The target is a bacterial polymerase nucleotidyl transferase domain-containing protein.

Target sequence: MTPDADRRRMVTMSELRRRRADVYAIARRYGVSNIRVFGSVARAEADNASDVDLLVDLAPGRGLFDLGGFISDTEATLNVHVDVTTVAGLRPRLRPRVLAEAVAL

Starting minibinder: SFLGQLKELRDFLARFHNETDPKERLKLKRYLRFVVKMMMKQNGLTQKELAANVKQRAGGPLGEQQILDAIKEIMQPD

Predicted complex (target, then binder):
């Protein structure tokens, strides 16, 4: 068992913000902007099994395959599982709650 | 468009089917997992229904069962 390795996989807003420039460099390649964090990381409730939940905007003409590339490169850079959605991709009932808790990266 | 997404998925599934390098195959699997998951979610489709849509509407070299088998493998955890 390697408890230190497990603990080092836990992601906080502070750790994400330290990597902000790297994440936004990836985002620019895929037409992604306005990156916000929501879910357990935003609520400071994340553990080492938590995904990083990102809410983003996607430039016109960009599609699902661009979001896929953004996720893949961001996961490789941060070494954590990342989920990405857009406002339109949120279920309507969840949209107000997610928007209220989301914090800028 | 959904038809455009089906055509693009068709091409990536053929590449995934034919990729023999385990490292490249894993990269494709992880990339395609997001795409497949979102296409199913956005359109209210099961894996089987997505496979049928890819074959019936986009065509391509893989049979419908081969497409479904690829989708099933993509959705399996690493």
């Amino acid at each position: 068992m390697t408890p230190d390795a497990d603990r080092r996989r836990m992601v906080t807003m502070s750790e994400l913000r330290r990597r902000r420039a790297d994440v936004y460099a990836i985002a620019r390649r895929y037409g992604v902007s306005n990156i916000r964090v929501f879910g357990s990381v935003a609520r400071a409730e994340a553990d080492n099994a938590s995904d990083v939940d990102l809410l983003v905007d996607l430039a016109p003409g960009r599609g699902l395959f661009d979001l896929g590339g953004f996720i893949s490169d961001t996961e490789a850079t941060l070494n954590v599982h990342v989920d990405v959605t857009t406002v339109a991709g949120l279920r309507p009932r969840l949209r107000p709650r997610v928007l209220a808790e989301a914090v800028a990266l | 468009s959904f038809l455009g997404q089906l055509k693009e998925l068709r091409d990536f599934l053929a590449r995934f089917h034919n990729e023999t390098d385990p490292k490249e195959r894993l990269k494709l699997k992880r990339y395609l997992r997001f795409v497949v998951k979102m296409m199913m979610k956005q359109n209210g489709l099961t894996q089987k229904e997505l496979a049928a849509n890819v074959k019936q509407r986009a065509g391509g070299p893989l049979g419908e069962q081969q497409i479904l088998d690829a989708i099933k493998e993509i959705m399996q955890p690493d």

All structures and effects on binding described here are computational predictions, not measurements.

## Variant 1: F12R+Y31K

In the starting binder, Phe12 on helix 1 touched target Phe65. Tyr31 on helix 2 lay against target Phe65, Gly68 and Gly69 and hydrogen-bonded to the Phe65 backbone. With F12R+Y31K, predicted binding was stronger, and this became the baseline. Arg12 still touched Phe65, while Lys31 traded the tyrosine's contacts for target Ser72. These contacts do not explain the gain, and neither substitution was tested alone.

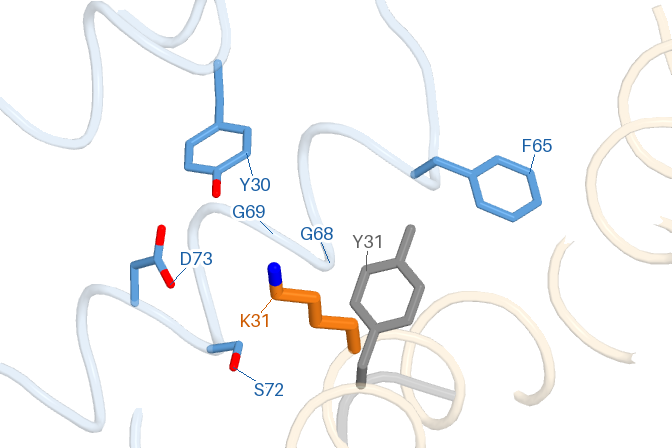
Y31K, with the old side chain gray, the new one orange, and target residues including Phe65, Gly68, Gly69 and Ser72 blue. These views use one predicted model apiece and draw its polar contacts as dashes; the text goes by what most predictions agree on, which may be fewer bonds.

## Variant 2: E8Q+R15I

On the binder's helix 1, Glu8 rested against target Phe65, and Arg15 had no stable partner on the target. The model indicated essentially unaltered binding, so the baseline stayed. Gln8 kept the contact and Ile15 made none, suggesting that touching this ring does not require a negative charge.

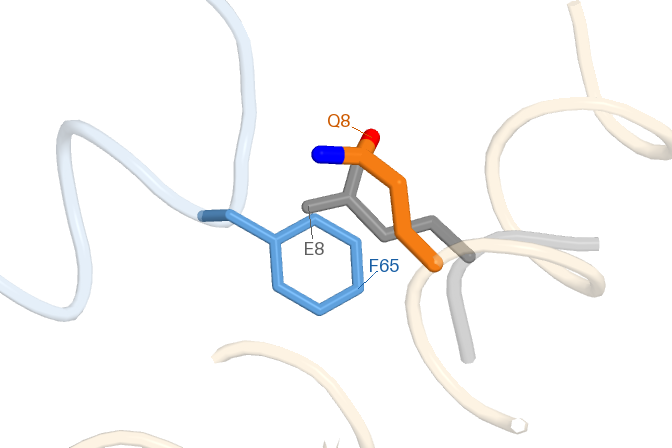
E8Q beside target Phe65.

## Variant 3: E8M+K31R

These substitutions replaced binder Glu8, next to target Phe65, and binder Lys31, next to target Ser72. Predicted engagement stayed about the same, and neither was kept. Met8 still touched Phe65. Arg31 lay over target Gly68 and Gly69, hydrogen-bonded to target Tyr30 and formed a salt bridge with target Asp73. The cost of removing water from these polar groups may have offset their pairing.

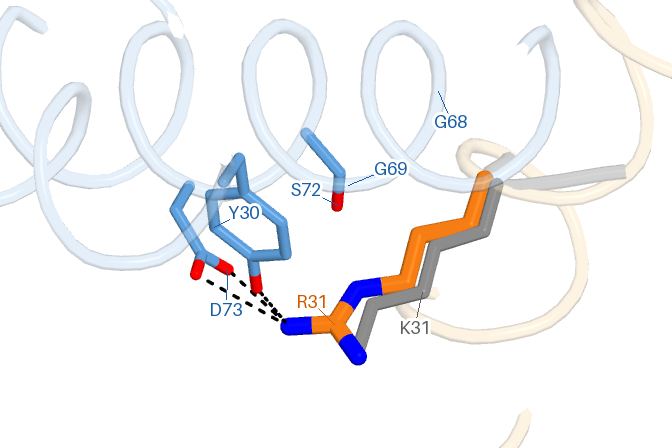
K31R with target Tyr30, Gly68, Gly69, Ser72 and Asp73.

## Variant 4: R30L+F34I

On helix 2, binder Arg30 only grazed target Ser72, whereas Phe34 sat against target Leu64, Leu67, Gly68 and Ile71. Carrying R30L+F34I, the binder was predicted to bind less well than the baseline. Leu30 remained marginal, Ile34 reached only Ile71 and Ser72, and binder Gln5 and Met39 picked up Leu64. The shorter, branched isoleucine probably could not span the hydrophobic patch as the ring had.

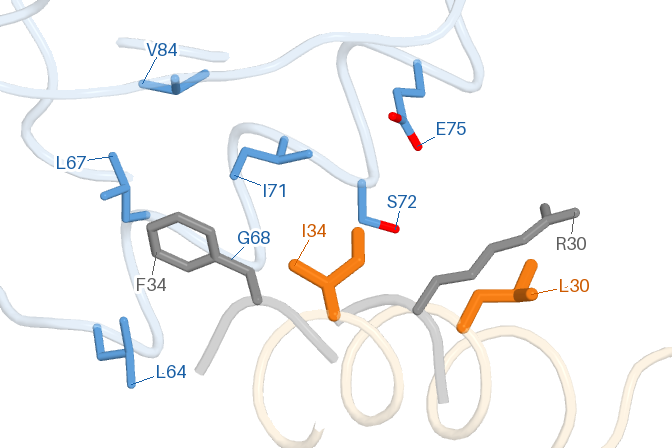
R30L+F34I with target Leu64, Leu67, Gly68, Ile71 and Ser72.

## Variant 5: K31Y+M38W

Binder Lys31, touching target Ser72, reverted to tyrosine, and Met38, touching target Leu64, became tryptophan. Computed binding strength fell below the baseline. Tyr31 contacted target Gly68, Gly69 and Ser72. Trp38 stayed on Leu64, joined by binder Met39, and binder Gln5 reached target Phe65. Despite the added contacts, one or both bulky rings may have fitted poorly against the target helix.

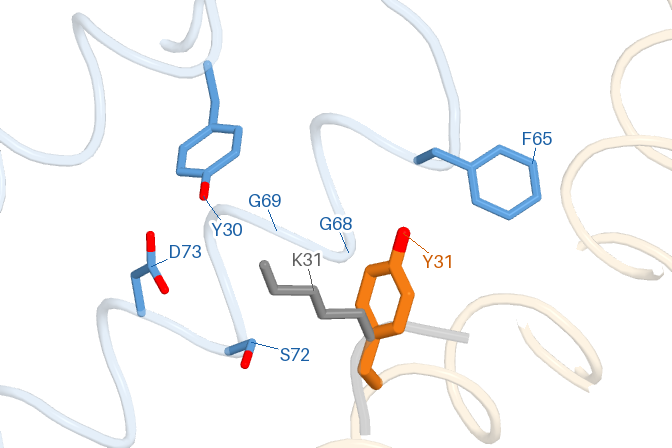
K31Y with target Phe65, Gly68, Gly69 and Ser72.

## Variant 6: E8V+L32W

Binder Glu8 leaned on target Phe65, which Leu32 on helix 2 only brushed. The prediction for E8V+L32W was impaired binding. Both new side chains contacted Phe65, but binder Arg12 no longer did. The large tryptophan may have disturbed the packing around that ring.

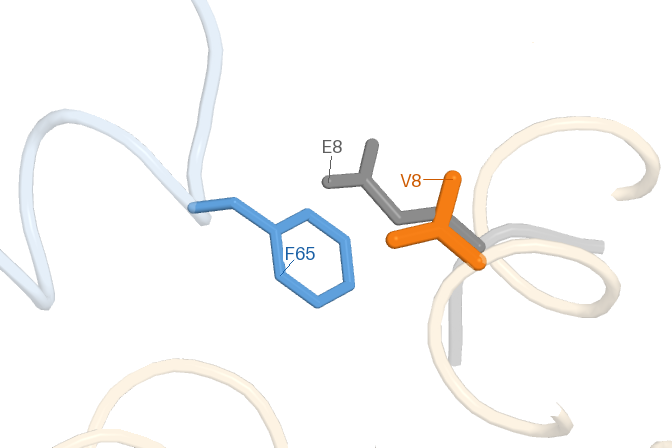
E8V beside target Phe65.

## Variant 7: L9I+F34Q

Binder Leu9 on helix 1 made slight contact with target Phe65, while Phe34 covered the target's hydrophobic patch. Modelled engagement waned with L9I+F34Q. Ile9 now rested on Phe65, and binder Gln5 and Met38 gained target Leu64 and Leu67, respectively. Gln34 retained target Gly68 and Ile71 and hydrogen-bonded to target Glu75, but lost both leucines. That bond was probably a poor exchange for the ring's nonpolar coverage.

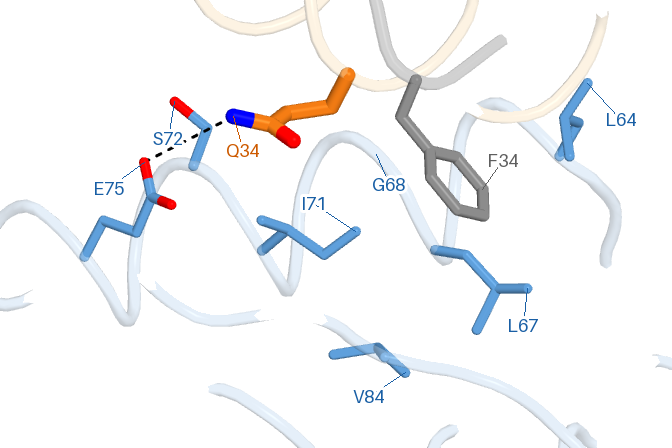
F34Q with target Leu64, Leu67, Gly68, Ile71 and Glu75.

## Variant 8: E8I+V35I

Binder Glu8 touched target Phe65, and Val35 on helix 2 touched both Phe65 and target Leu64. With isoleucine at both positions, the binder was expected to bind far worse than the baseline. The model could not place it reliably, leaving no contacts to interpret. One possibility is that position 35 had no room for an extra carbon.

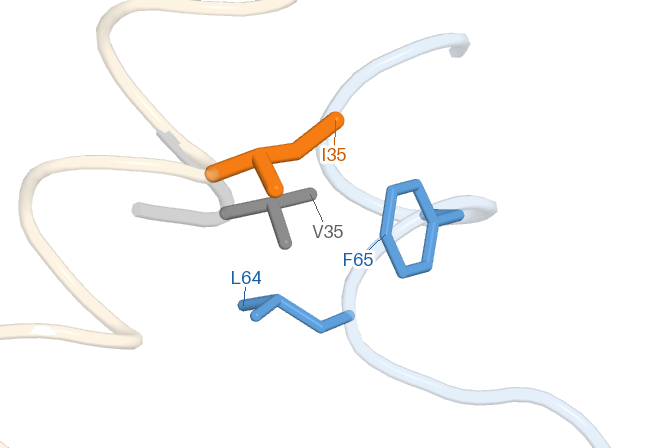
V35I with target Leu64 and Phe65.

## Variant 9: K27I+L32F

Both binder residues were peripheral, Lys27 on helix 2 skimming target Ser72 and Leu32 skimming target Phe65. Predicted binding strength for K27I+L32F was lower than the baseline's. Ile27 stayed marginal, and Phe32 had no lasting target contact. Such small contact changes leave the loss unexplained.

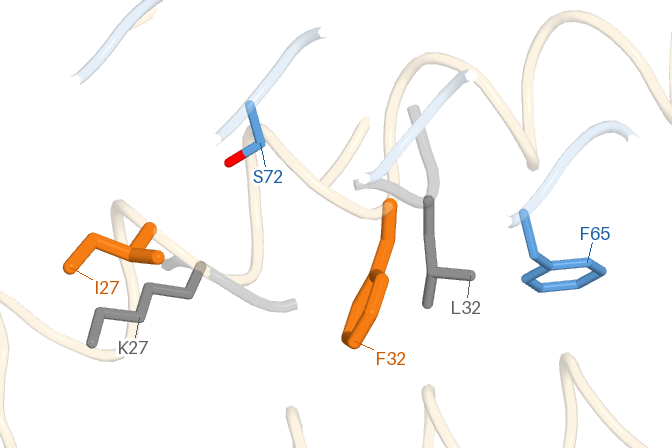
K27I+L32F with target Phe65 and Ser72.

## Variant 10: R12T+R30G

Two binder arginines were replaced: Arg12, which lay against target Phe65, and Arg30, which grazed target Ser72. The model indicated greatly improved binding, and this became the baseline.

Thr12 and Gly30 hardly touched the target, and the new contacts appeared elsewhere. Binder Lys27 formed a salt bridge with target Asp73 and hydrogen-bonded through its own backbone to Ser72, while binder Lys31 gained Phe65. Removing long side chains may have let helix 2 settle more snugly, although the two substitutions cannot be credited separately.

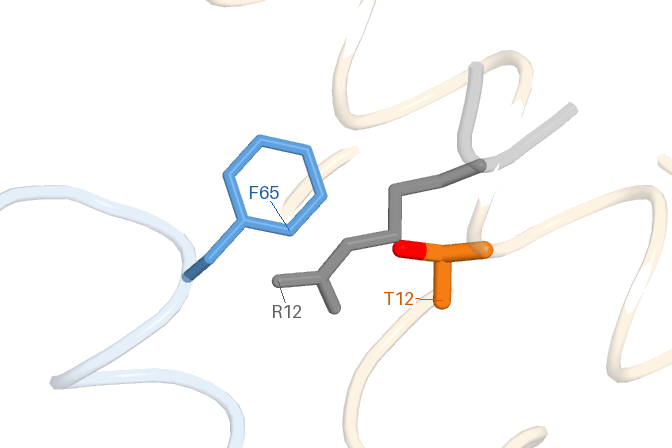
R12T beside target Phe65.

## Variant 11: E8F+L9Y

Aromatic residues replaced binder Glu8, which contacted target Phe65, and Leu9, which scarcely reached it. Predicted engagement dropped sharply, and no reliable bound arrangement emerged. Rings can pair well with phenylalanine, but two adjacent ones may have overcrowded this face of helix 1.

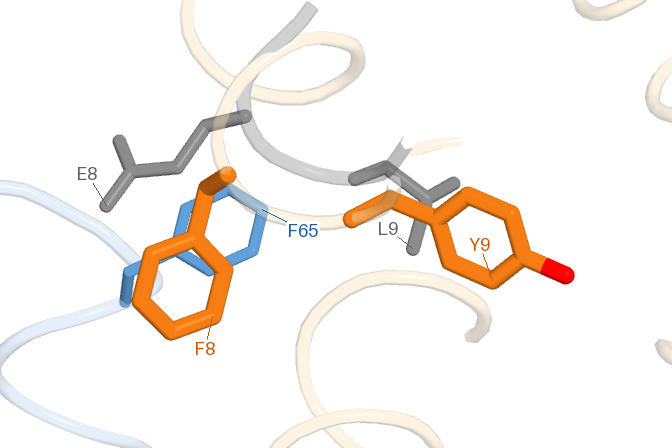
E8F+L9Y overlaid on the baseline pose, beside target Phe65.

## Variant 12: G30S+F34L

Binder Gly30 lightly touched target Ser72, and Phe34 still covered target Leu64, Leu67, Gly68 and Ile71. Carrying G30S+F34L, the binder was severely impaired in computed binding. Ser30 had no steady contact, and Leu34 reached only Ile71 and Ser72.

The binder shifted, bringing its Gln5 and Glu8 to the target's Gly63–Leu64 stretch. Its Lys27 lost target Ser72 and Asp73, and its Lys31 lost Gly68. Hydrophobicity alone seemed insufficient at position 34.

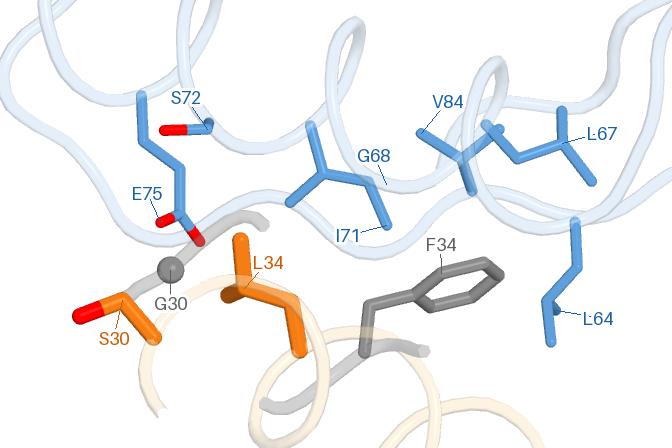
G30S+F34L with target Leu64, Leu67, Gly68, Ile71 and Ser72.

## Variant 13: K27R+F34L

The same replacement of binder Phe34 at the hydrophobic patch came with a change at Lys27, which contacted target Ser72, Asp73 and Ala76. Predicted binding strength was far below the baseline. Arg27 found no stable partner, Leu34 again touched only target Ile71 and Ser72, and binder Lys31 left target Gly68 and Gly69. The binder shifted much as before, making the shared F34L the likely cause.

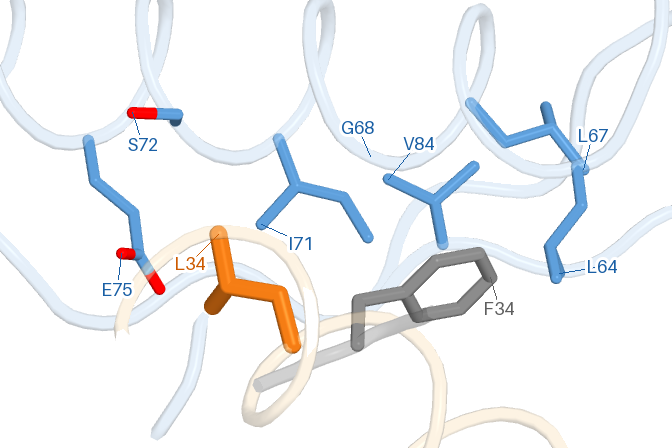
F34L with target Leu64, Leu67, Gly68, Ile71 and Ser72.

## Variant 14: L26S+F34S

Serines replaced binder Leu26, which had no regular target contact, and Phe34 on the hydrophobic patch. The prediction was greatly impaired binding. Ser26 stayed out of contact, and Ser34 touched just target Gly68 and Ile71. The binder shifted again, with its Gln5 and Glu8 meeting target Leu64 and its Lys27 losing target Ser72 and Asp73. This supports the idea that the Phe34 ring held helix 2 in position.

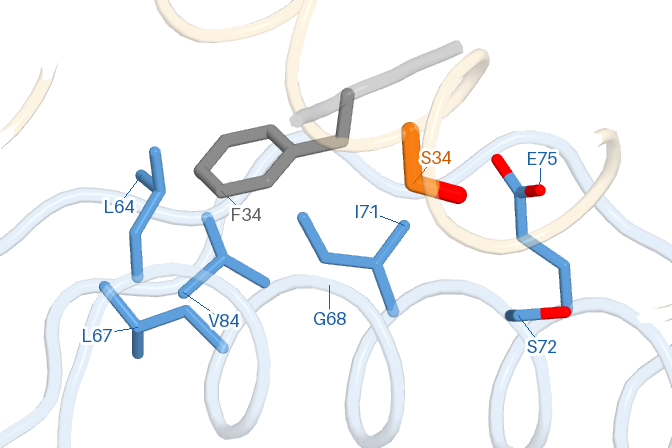
F34S with target Leu64, Leu67, Gly68 and Ile71.

## Variant 15: E8K+K31R

Binder Glu8 and Lys31 both touched target Phe65, and Lys31 also crossed target Gly68 and Gly69. Modelled engagement weakened with E8K+K31R. Lys8 kept its contact. Arg31 retained the glycines and hydrogen-bonded to target Tyr30, but lost Phe65. Either that loss or the charge reversal at position 8 could have been responsible.

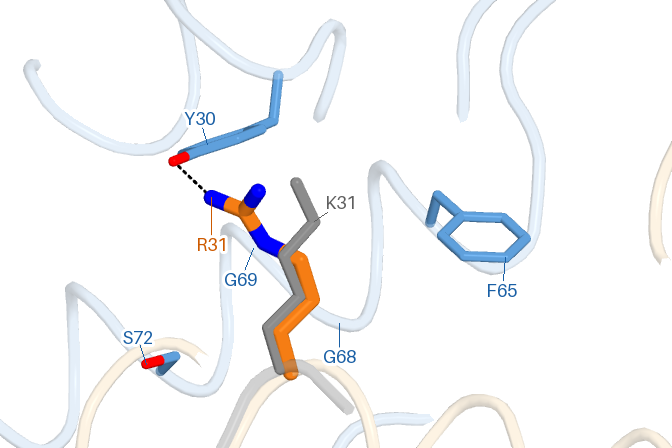
K31R with target Tyr30, Phe65, Gly68 and Gly69.

## Variant 16: T20D+K31R

Binder Thr20 sat in a loop without steady target contact, while Lys31 lay across target Phe65, Gly68 and Gly69. With T20D+K31R, the binder was expected to bind much more weakly than the baseline. Arg31 again exchanged Phe65 for target Tyr30. Binder Leu9 gained Phe65, but Lys27 lost its salt bridge to target Asp73.

Arginine had been tolerated in variant 3, before that bridge existed, so it may have suited the newer arrangement less well. An effect of the loop substitution cannot be excluded.

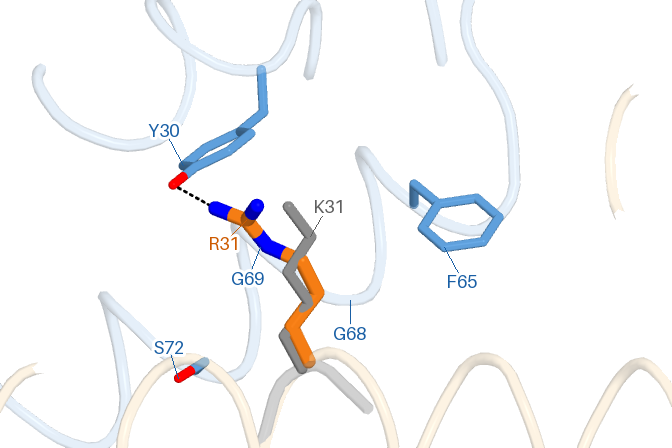
K31R near target Tyr30, Phe65, Gly68, Gly69 and Ser72.

## Variant 17: E8V+K27T

Binder Glu8 touched target Phe65, and Lys27 engaged target Ser72, Asp73 and Ala76. Computed binding strength for E8V+K27T was far lower than the baseline's. Val8 kept Phe65, and Thr27 kept the backbone hydrogen bond to Ser72 but lost Asp73 and Ala76. Lysine's reach and charge probably mattered, though E8V had also appeared in an earlier unfavorable variant.

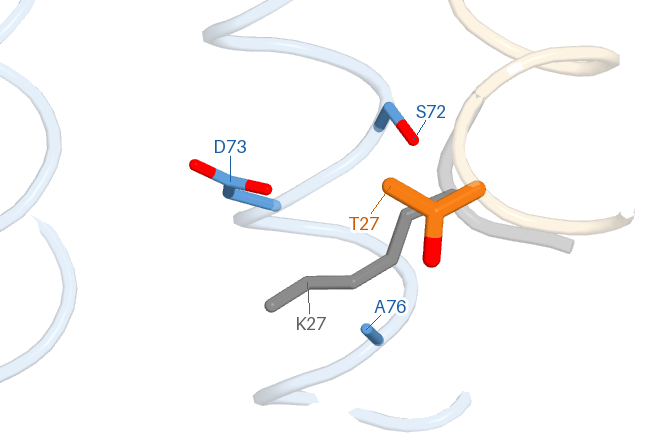
K27T with target Ser72, Asp73 and Ala76.

## Variant 18: A14E+G30R

Binder Ala14 on helix 1 had no stable target contact, and Gly30 only brushed target Ser72. The model indicated improved binding for A14E+G30R, which became the baseline. Glu14 stayed off the interface, while Arg30 lay against Ser72 and formed a salt bridge with target Glu75.

That bridge is the likeliest explanation, though Glu14 may have helped indirectly. Arg30 had lacked it while Arg12 was present, hinting that the gain in variant 10 did not depend on glycine.

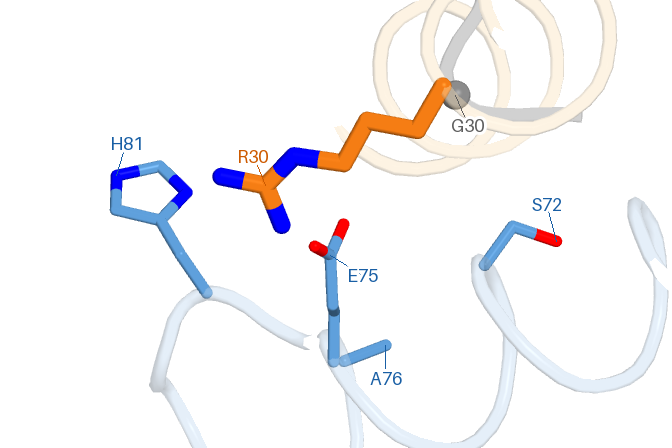
G30R with target Ser72, Glu75, Ala76 and His81.

## Variant 19: K27S+V35W

Binder Lys27 paired with target Asp73 and touched Ala76, while binder Val35 sat against target Leu64 and Phe65. Predicted engagement fell steeply with K27S+V35W, and the model found no dependable placement. Serine cannot form the salt bridge, and tryptophan was probably too large for the valine's site, so either could have contributed.

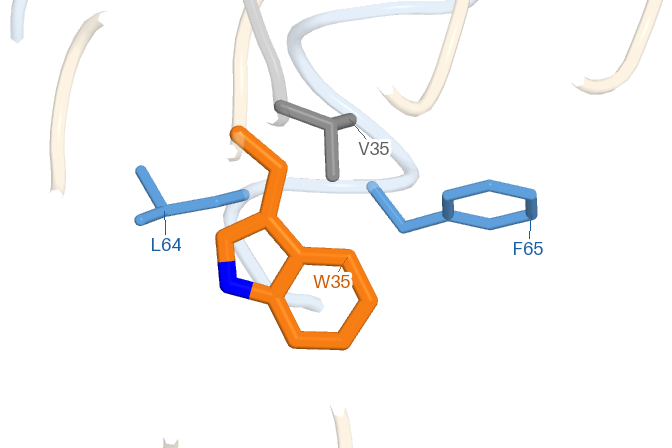
V35W with target Leu64 and Phe65.

## What the predictions favor

The best design was variant 18, which carried F12T+A14E+Y31K relative to the start, with Arg30 restored. Its interface was modelled confidently, and its predicted binding was far better than the starting binder's.

Final sequence: SFLGQLKELRDTLERFHNETDPKERLKLKRKLRFVVKMMMKQNGLTQKELAANVKQRAGGPLGEQQILDAIKEIMQPD

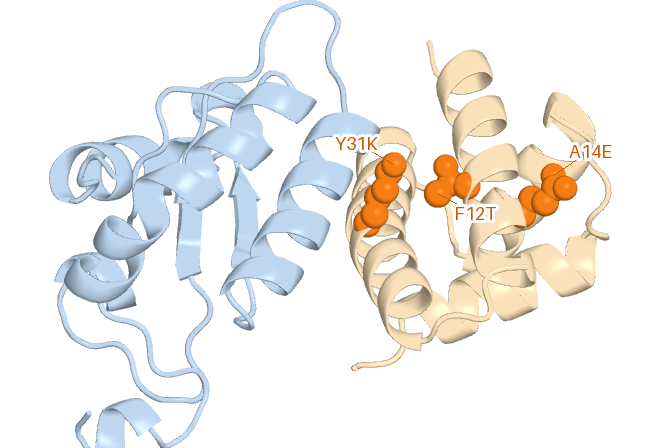
The final complex, with the target pale blue, the binder pale orange and side chains that differ from the start as orange spheres.

The predictions favor a binder whose helix 2 covers the target's hydrophobic patch and pairs with the acidic residues beside it. The clearest preference is for binder Phe34 over target Leu64, Leu67, Gly68 and Ile71, since every variant with isoleucine, leucine, glutamine or serine there fared worse. Nearby, they favor a compact Val35 against target Leu64 and Phe65, and a flexible Met38 against Leu64.

Among the binder's charged residues, the preferred arrangement has Lys31 across target Phe65, Gly68 and Gly69, Lys27 paired with target Asp73, and Arg30 paired with target Glu75. On helix 1 it has a small Thr12, with Glu8 touching Phe65, where glutamine and methionine also appeared tolerable.

Because substitutions came in pairs, these preferences are inferences. The predictions argue against adding aromatic bulk at binder positions 8, 9, 32, 35 or 38, placing valine or isoleucine at 8, replacing Lys27, or using arginine at 31 in the final arrangement. Extra contacts did not make up for disturbing Phe34 or the Lys27 salt bridge.